Interviewer: The target is a bacterial DUF2007 domain-containing protein: MIEVFSTYSPGDIAVIKSVLDGEGLPYFFSGENISLMIAAGAYARLLVPDDQAGRVRDILQEMGFLKK

The starting antibody Fv, with each chain numbered sequentially, is: VH: EVQLVESGGGLVQPGGSLRLSCAASGFTVSTNLMHWVRQAPGKGLEWVASILAILDKTYYADSVKGRFTISADTSKNTAYLQMNSLRAEDTAVYYCARSGLSAFAYWGQGTLVTVSS VL: DIQMTQSPSSLSASVGDRVTITCRASQRSSSLNYVAWYQQKPGKAPKLLIYSATTLQSGVPSRFSGSRSGTDFTLTISSLQPEDFATYYCQQNRFLRGATFGQGTKVEIK

Predicted complex (target, then binder):
């Protein structure tokens, strides 16, 4: 599993989960405790299998979450 | 169960307009990548347009850019294709499709658009 | 944009035959990991057979397989069945930026 993205935003997590679920792509958000994210400013990390990282990065770029 | 049902096809004169609808069930249109694909009689498949409505992102084939508009209505869970300035070469069965598995995993039954004098 | 050139345009075959259909991309791209194959019967929508170049869709018989060599993609039907007479399309998928389909291959009964 490798990290491809991180965010402080529960909204970002929800959108990304919905799109990746629809595409049938494997992922895991580490550190997505909503209460902790709001209260402590902690961020969540998007982890994916190494062989899916290229595809997930392409999708995140198309969605506007990653540059180029 | 995922279902897509197209409607709004019909006979229209060149230069006319028509709006196609794709009613979806079993998933939320706004958070899924939606497509229109057309097939002229006896011909192959041609991608027309795509939308990811939650991010207001749309893309079009060069052949329809400026004439067609893809949109979605979240309250109706429906995608639309507004077709303006129609030409004879736009005559086709129009399919609605949803992305999945990095492919077009779900398709509707299609709706026929005939552009003829 | 990447062109997908499919061959042959049509073929005639008998039940039990091994059938091979090829599709060539006009240039290399990372999106070539996302080539799909579809089956279409007259009056019906296309049906997904193979995604990600080589992965069989759930519910598709194991006689269908996909392979890739560089920019060349192949759909193989190991032993053609009566229900396999249809038109087959390859597709390059670019997510939001759309898709390009091959021209199609009609498989007819001999």
């Amino acid at each position: 599993m490798i990290e491809v993205f991180s965010t402080y935003s529960p909204g970002d997590i929800a959108v990304i989960k919905s799109v990746l679920d629809g595409e049938g792509l494997p992922y895991f958000f580490s550190g997505e405790n909503i209460s902790l994210m709001i209260a402590a400013g902690a961020y969540a990390r998007l982890l994916v299998p190494d062989d899916q990282a290229g595809r997930v990065r392409d999708i995140l770029q198309e969605m506007g979450f990653l540059k180029k | 169960e995922v279902q897509l049902v197209e409607s709004g096809g019909g006979l229209v004169q060149p230069g006319g307009s028509l709006r196609l609808s794709c009613a979806a069930s079993g998933f939320t249109v706004s958070t899924n990548l939606m497509h229109w694909v057309r097939q002229a009689p006896g011909k192959g498949l041609e991608w027309v347009a795509s939308i990811l409505a939650i991010l207001d992102k749309t893309y079009y084939a060069d052949s329809v850019k400026g004439r067609f508009t893809i949109s979605a209505d979240t309250s109706k869970n429906t995608a639309y294709l507004q077709m303006n300035s129609l030409r004879a070469e736009d005559t086709a069965v129009y399919y609605c499709a949803r992305s999945g598995l990095s492919a077009f995993a779900y398709w509707g039954q299609g709706t026929l658009v005939t552009v003829s004098s | 944009d990447i062109q997908m050139t499919q061959s042959p345009s049509s073929l005639s075959a008998s039940v039990g035959d091994r059938v091979t259909i090829t599709c060539r991309a006009s240039q290399r791209s990372s999106s070539l990991n996302y080539v799909a194959w579809y089956q279409q019967k007259p009056g019906k929508a296309p049906k997904l057979l193979i995604y990600s170049a080589t992965t069989l869709q759930s519910g598709v018989p194991s006689r269908f397989s996909g392979s890739r060599s560089g920019t060349d993609f192949t759909l193989t039907i190991s032993s053609l069945q009566p229900e396999d007479f249809a038109t087959y399309y390859c597709q390059q998928n670019r997510f939001l930026r759309g898709a390009t389909f091959g021209q199609g291959t009609k498989v007819e009964i001999k």

Designer: Every structure and binding outcome here comes from prediction, and none is measured.

Interviewer: Is the first step, light L96R, harmful or helpful to the complex?

Designer: Very harmful, by prediction. The CDR-L3 leucine rests against target E62, and with arginine the antibody has no reliable placement. Although arginine could pair with glutamate, this spot seems to prefer leucine's compact, nonpolar shape. The starting design remains the reference, the best so far.

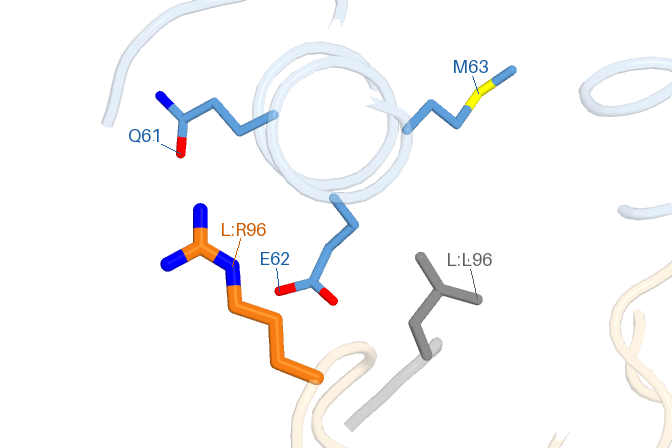
Light L96R is overlaid on the earlier pose near target Q61, E62 and M63, with the old side chain gray, the new orange and the target blue. Dashes in these pictures mark polar contacts in a single prediction; the text goes by what most predictions agree on, which may be fewer bonds.

Interviewer: Does heavy G100R reduce affinity?

Designer: No, predicted affinity increases. The CDR-H3 glycine only grazes target G22 and E23, whereas arginine hydrogen-bonds to both backbones and lies against E23, which probably explains the gain. Nearby, heavy L101 gains contacts with target L25 and R55, while heavy S99 loses its bond to target E23. This becomes the reference.

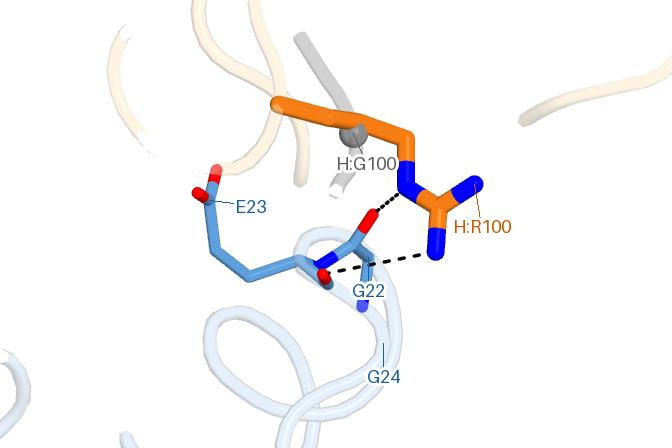
Heavy G100R is shown with target G22, E23 and G24.

Interviewer: Do heavy I54V and light T55R give better affinity than the reference has?

Designer: No, modelled affinity is poorer, so both are dropped. In CDR-H2, valine meets target V15 as isoleucine does, and neither residue at light 55, in CDR-L2, holds a contact. Light F95 loses touch with target V19, but the contacts don't reveal which replacement is responsible.

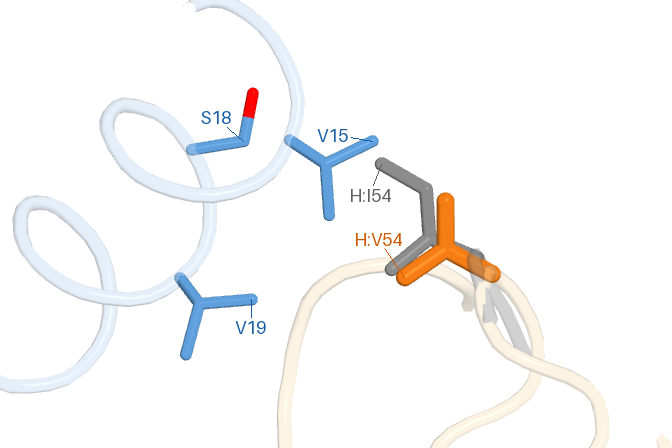
Heavy I54V appears beside target V15, S18 and V19.

Interviewer: Is heavy L33S likely to harm binding?

Designer: Yes, it is predicted to, and the reference stands. The CDR-H1 leucine only brushes target E23, while serine hydrogen-bonds to it, and CDR-H3 adds bonds there too. However, heavy L101 lets go of target R55, and light F95 of target V19. Those losses may outweigh the new bonds.

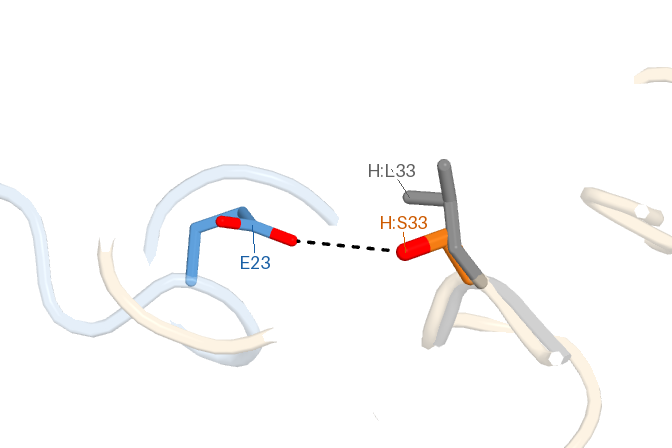
Heavy L33S is drawn with target E23.

Interviewer: Are heavy N32D, D56G and L101N together harmful or helpful?

Designer: Helpful, in the prediction, and all three enter the reference. Heavy 101 trades contacts with target E23, L25 and R55 for a backbone-to-backbone bond with target G22. Heavy 32 loses its faint touch on G22, and heavy 56 has no lasting contact either way. Heavy S102 gains bonds to target E23, while heavy R98 and R100 lose theirs to G22, and heavy T31 leaves target S18. CDR-H3 may be settling into a better fit, but no single replacement can take the credit.

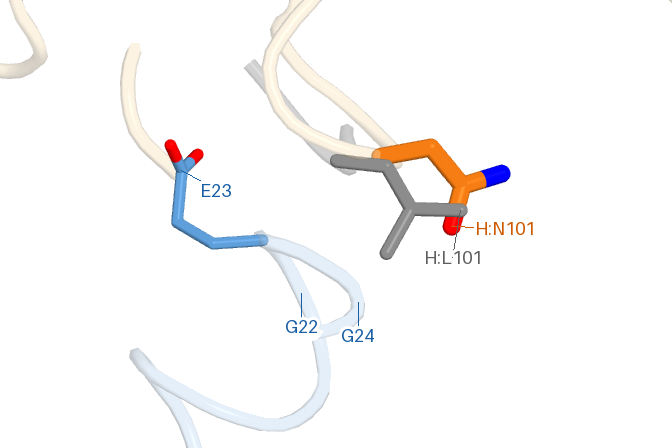
Heavy L101N is shown by target G22, E23 and G24, with the old binder overlaid on the new pose.

Interviewer: Does heavy N101T with light N33R and F95R reduce affinity?

Designer: Yes, computed affinity falls sharply, and no convincing complex forms. In the reference, heavy N101 bonds to target G22, light N33 skims target D51, and light F95 nestles against target V19, E23, I59, E62 and M63. Putting a charge into that partly hydrophobic patch is one plausible cause.

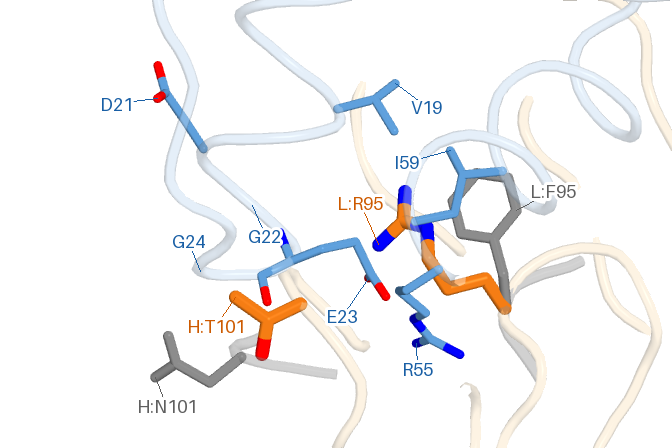
Light F95R and heavy N101T are overlaid on the earlier pose near target V19, G22, E23 and I59.

Interviewer: Do heavy N101D and light F95Q improve on the reference's affinity?

Designer: No, expected affinity is far poorer, with no dependable pose. Aspartate brings negative charge to the contact with target G22, beside acidic E23. Glutamine removes the aromatic ring covering target V19, I59 and M63. Either could be costly.

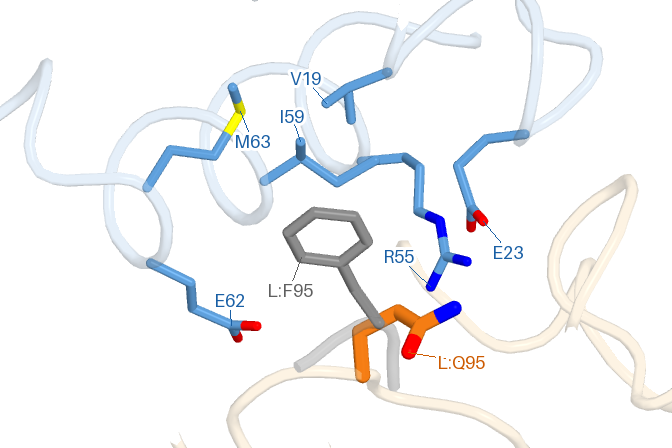
Light F95Q is overlaid on the earlier pose among target V19, I59 and M63.

Interviewer: Is heavy I54R with light F95H likely to be harmful?

Designer: Yes, severely so in the prediction, which cannot place the antibody with confidence. Arginine replaces the nonpolar contact with target V15. Histidine keeps a ring for target V19 and I59, but a smaller, more polar one. Both may suit these hydrophobic surfaces poorly.

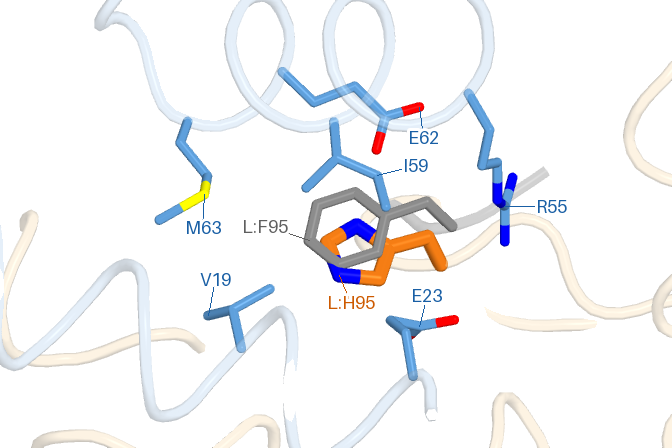
Light F95H appears with target V19, E23, I59 and M63.

Interviewer: Is light N93Q harmful or helpful?

Designer: Neither; it is modelled as roughly neutral and isn't kept. This CDR-L3 asparagine bonds to target R55 through both backbone and side chain. The longer glutamine retains only the side-chain bond, which apparently suffices.

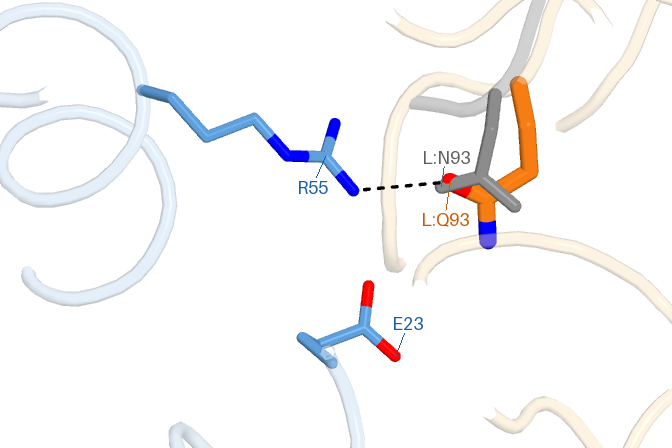
Light N93Q is shown beside target E23 and R55.

Interviewer: Does heavy S102R with light F95I and L96S reduce affinity?

Designer: Yes, predicted affinity drops steeply, leaving no trustworthy pose. Heavy S102 bonds to target E23 and R55, where arginine may crowd the site and repel R55. The light replacements remove the ring against target V19 and I59 and the leucine against target E62. Their effects can't be separated.

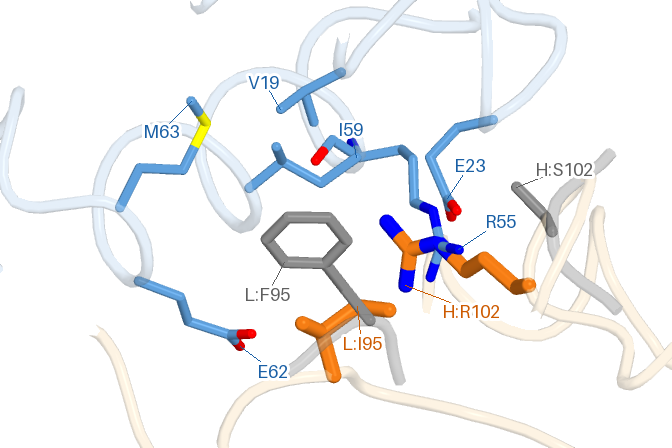
Light F95I and heavy S102R are overlaid on the earlier pose near target V19, E23, R55 and I59.

Interviewer: Do heavy S99G and S102Y give better affinity than the reference has?

Designer: No, computed affinity is much poorer, and the placement becomes uncertain. Heavy S99 hardly reaches target G22 and E23, but glycine could loosen CDR-H3. Tyrosine may be too bulky where heavy S102 bridges target E23 and R55.

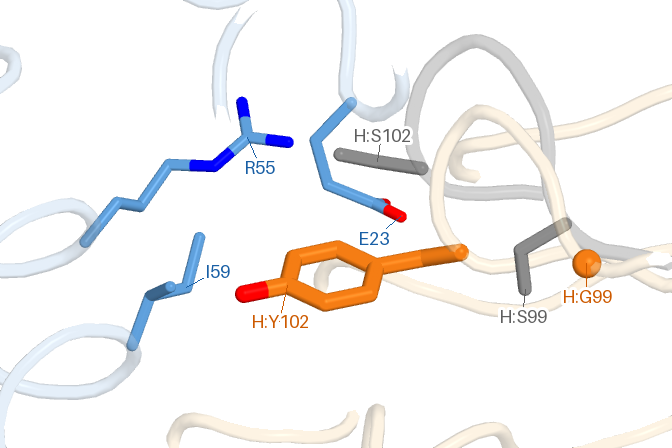
Heavy S102Y and S99G are drawn with target E23, R55 and I59.

Interviewer: Is light N33S likely to harm binding?

Designer: No, it is predicted to be neutral, and the reference is unchanged. The CDR-L1 asparagine has a glancing contact with target D51 that serine lacks, so there seems little to lose.

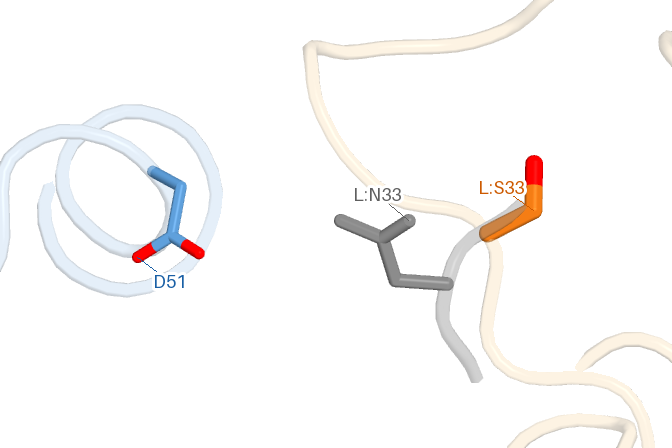
Light N33S appears with target D51.

Interviewer: Is combining heavy L33S and light N93Q harmful or helpful?

Designer: Helpful, as modelled, and both join the reference. Heavy S33 only brushes target E23, as leucine does, and light Q93 keeps both bonds to target R55. Heavy T31 regains target S18 and heavy S99 bonds to E23, while heavy S102 loses one bond to E23 and light F95 leaves target M63. Alone, the serine hurts an earlier reference and the glutamine is neutral, so their value seems to depend on the surrounding residues.

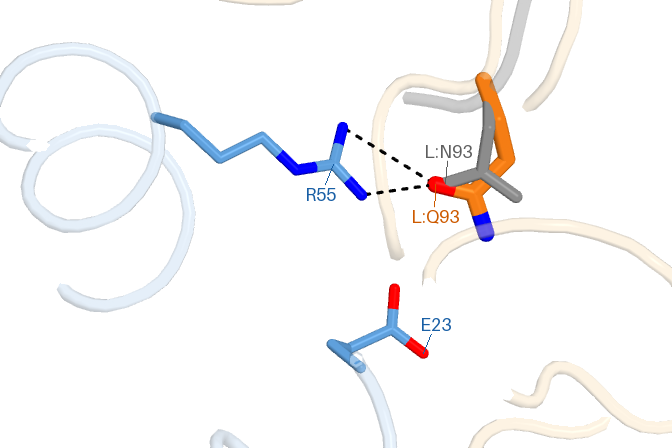
Light N93Q is drawn with target E23 and R55.

Interviewer: Does heavy I54F with light F95W and R97Y reduce affinity?

Designer: Yes, expected affinity decreases greatly, with no credible pose. Larger side chains may overfill the contacts of heavy I54 with target V15 and light F95 with target V19 and I59. Tyrosine also removes the positive charge of light R97 beside target E62. Any of these could contribute.

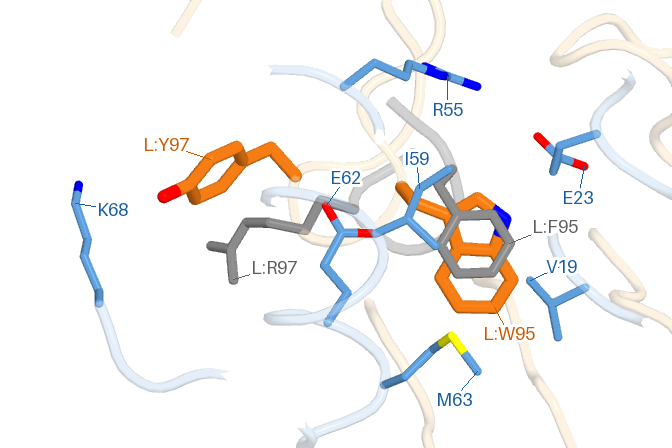
Light F95W and R97Y are overlaid on the earlier pose near target V19, I59, E62 and K68.

Interviewer: Do heavy S102A and light Q93M improve on the reference's affinity?

Designer: No, predicted affinity is far poorer, and no reliable arrangement emerges. Both reference side chains hydrogen-bond to target R55, and the serine also bonds to the backbone of target E23. The replacements are similar in size but nonpolar, suggesting that polar bonding matters at one or both positions.

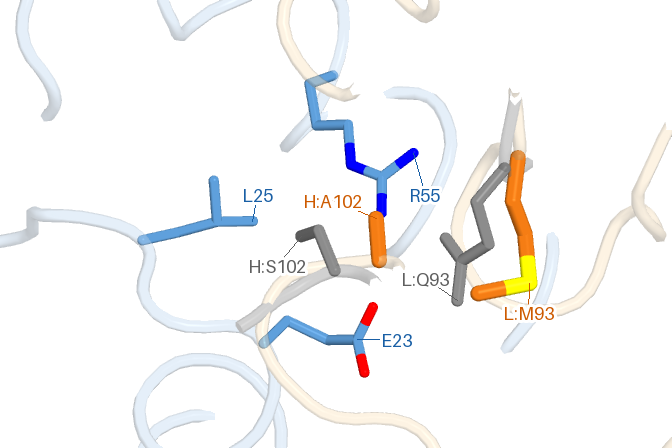
Heavy S102A and light Q93M are overlaid on the earlier pose near target E23, L25 and R55.

Interviewer: Which design comes out best overall?

Designer: The one carrying heavy N32D, L33S, D56G, G100R and L101N with light N93Q. Its predicted binding is far better than the start's, with moderate confidence in the interface. Its sequence is: VH: EVQLVESGGGLVQPGGSLRLSCAASGFTVSTDSMHWVRQAPGKGLEWVASILAILGKTYYADSVKGRFTISADTSKNTAYLQMNSLRAEDTAVYYCARSRNSAFAYWGQGTLVTVSS VL: DIQMTQSPSSLSASVGDRVTITCRASQRSSSLNYVAWYQQKPGKAPKLLIYSATTLQSGVPSRFSGSRSGTDFTLTISSLQPEDFATYYCQQQRFLRGATFGQGTKVEIK

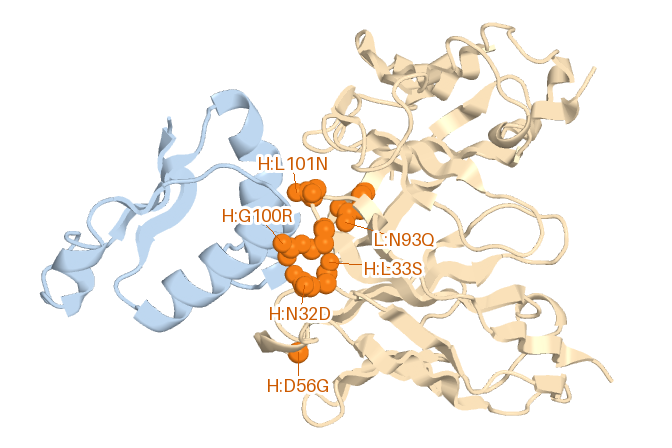
The whole final complex shows the target pale blue, the binder pale orange and the side chains that differ from the start as orange spheres.

Interviewer: What does this target want from a binder?

Designer: The predictions favor hydrophobic cover next to a polar network. Heavy L52, I54 and L55 cover target V15, V19 and M63. Light F95 sets its ring against target V19 and I59, and light L96 and R97 lie along target E62. On the polar side, heavy R100 and the backbone of heavy N101 meet target G22, the small hydroxyl side chains of heavy S99 and S102 engage target E23, and heavy S102 and the amide of light Q93 bond to target R55.

They disfavor arginine at light 96, and every variant replacing light F95, heavy I54 or heavy S102 fares worse, though always alongside other replacements. The safer course is to preserve size and chemistry there, and to avoid assuming that an extra hydrogen bond improves the whole interface.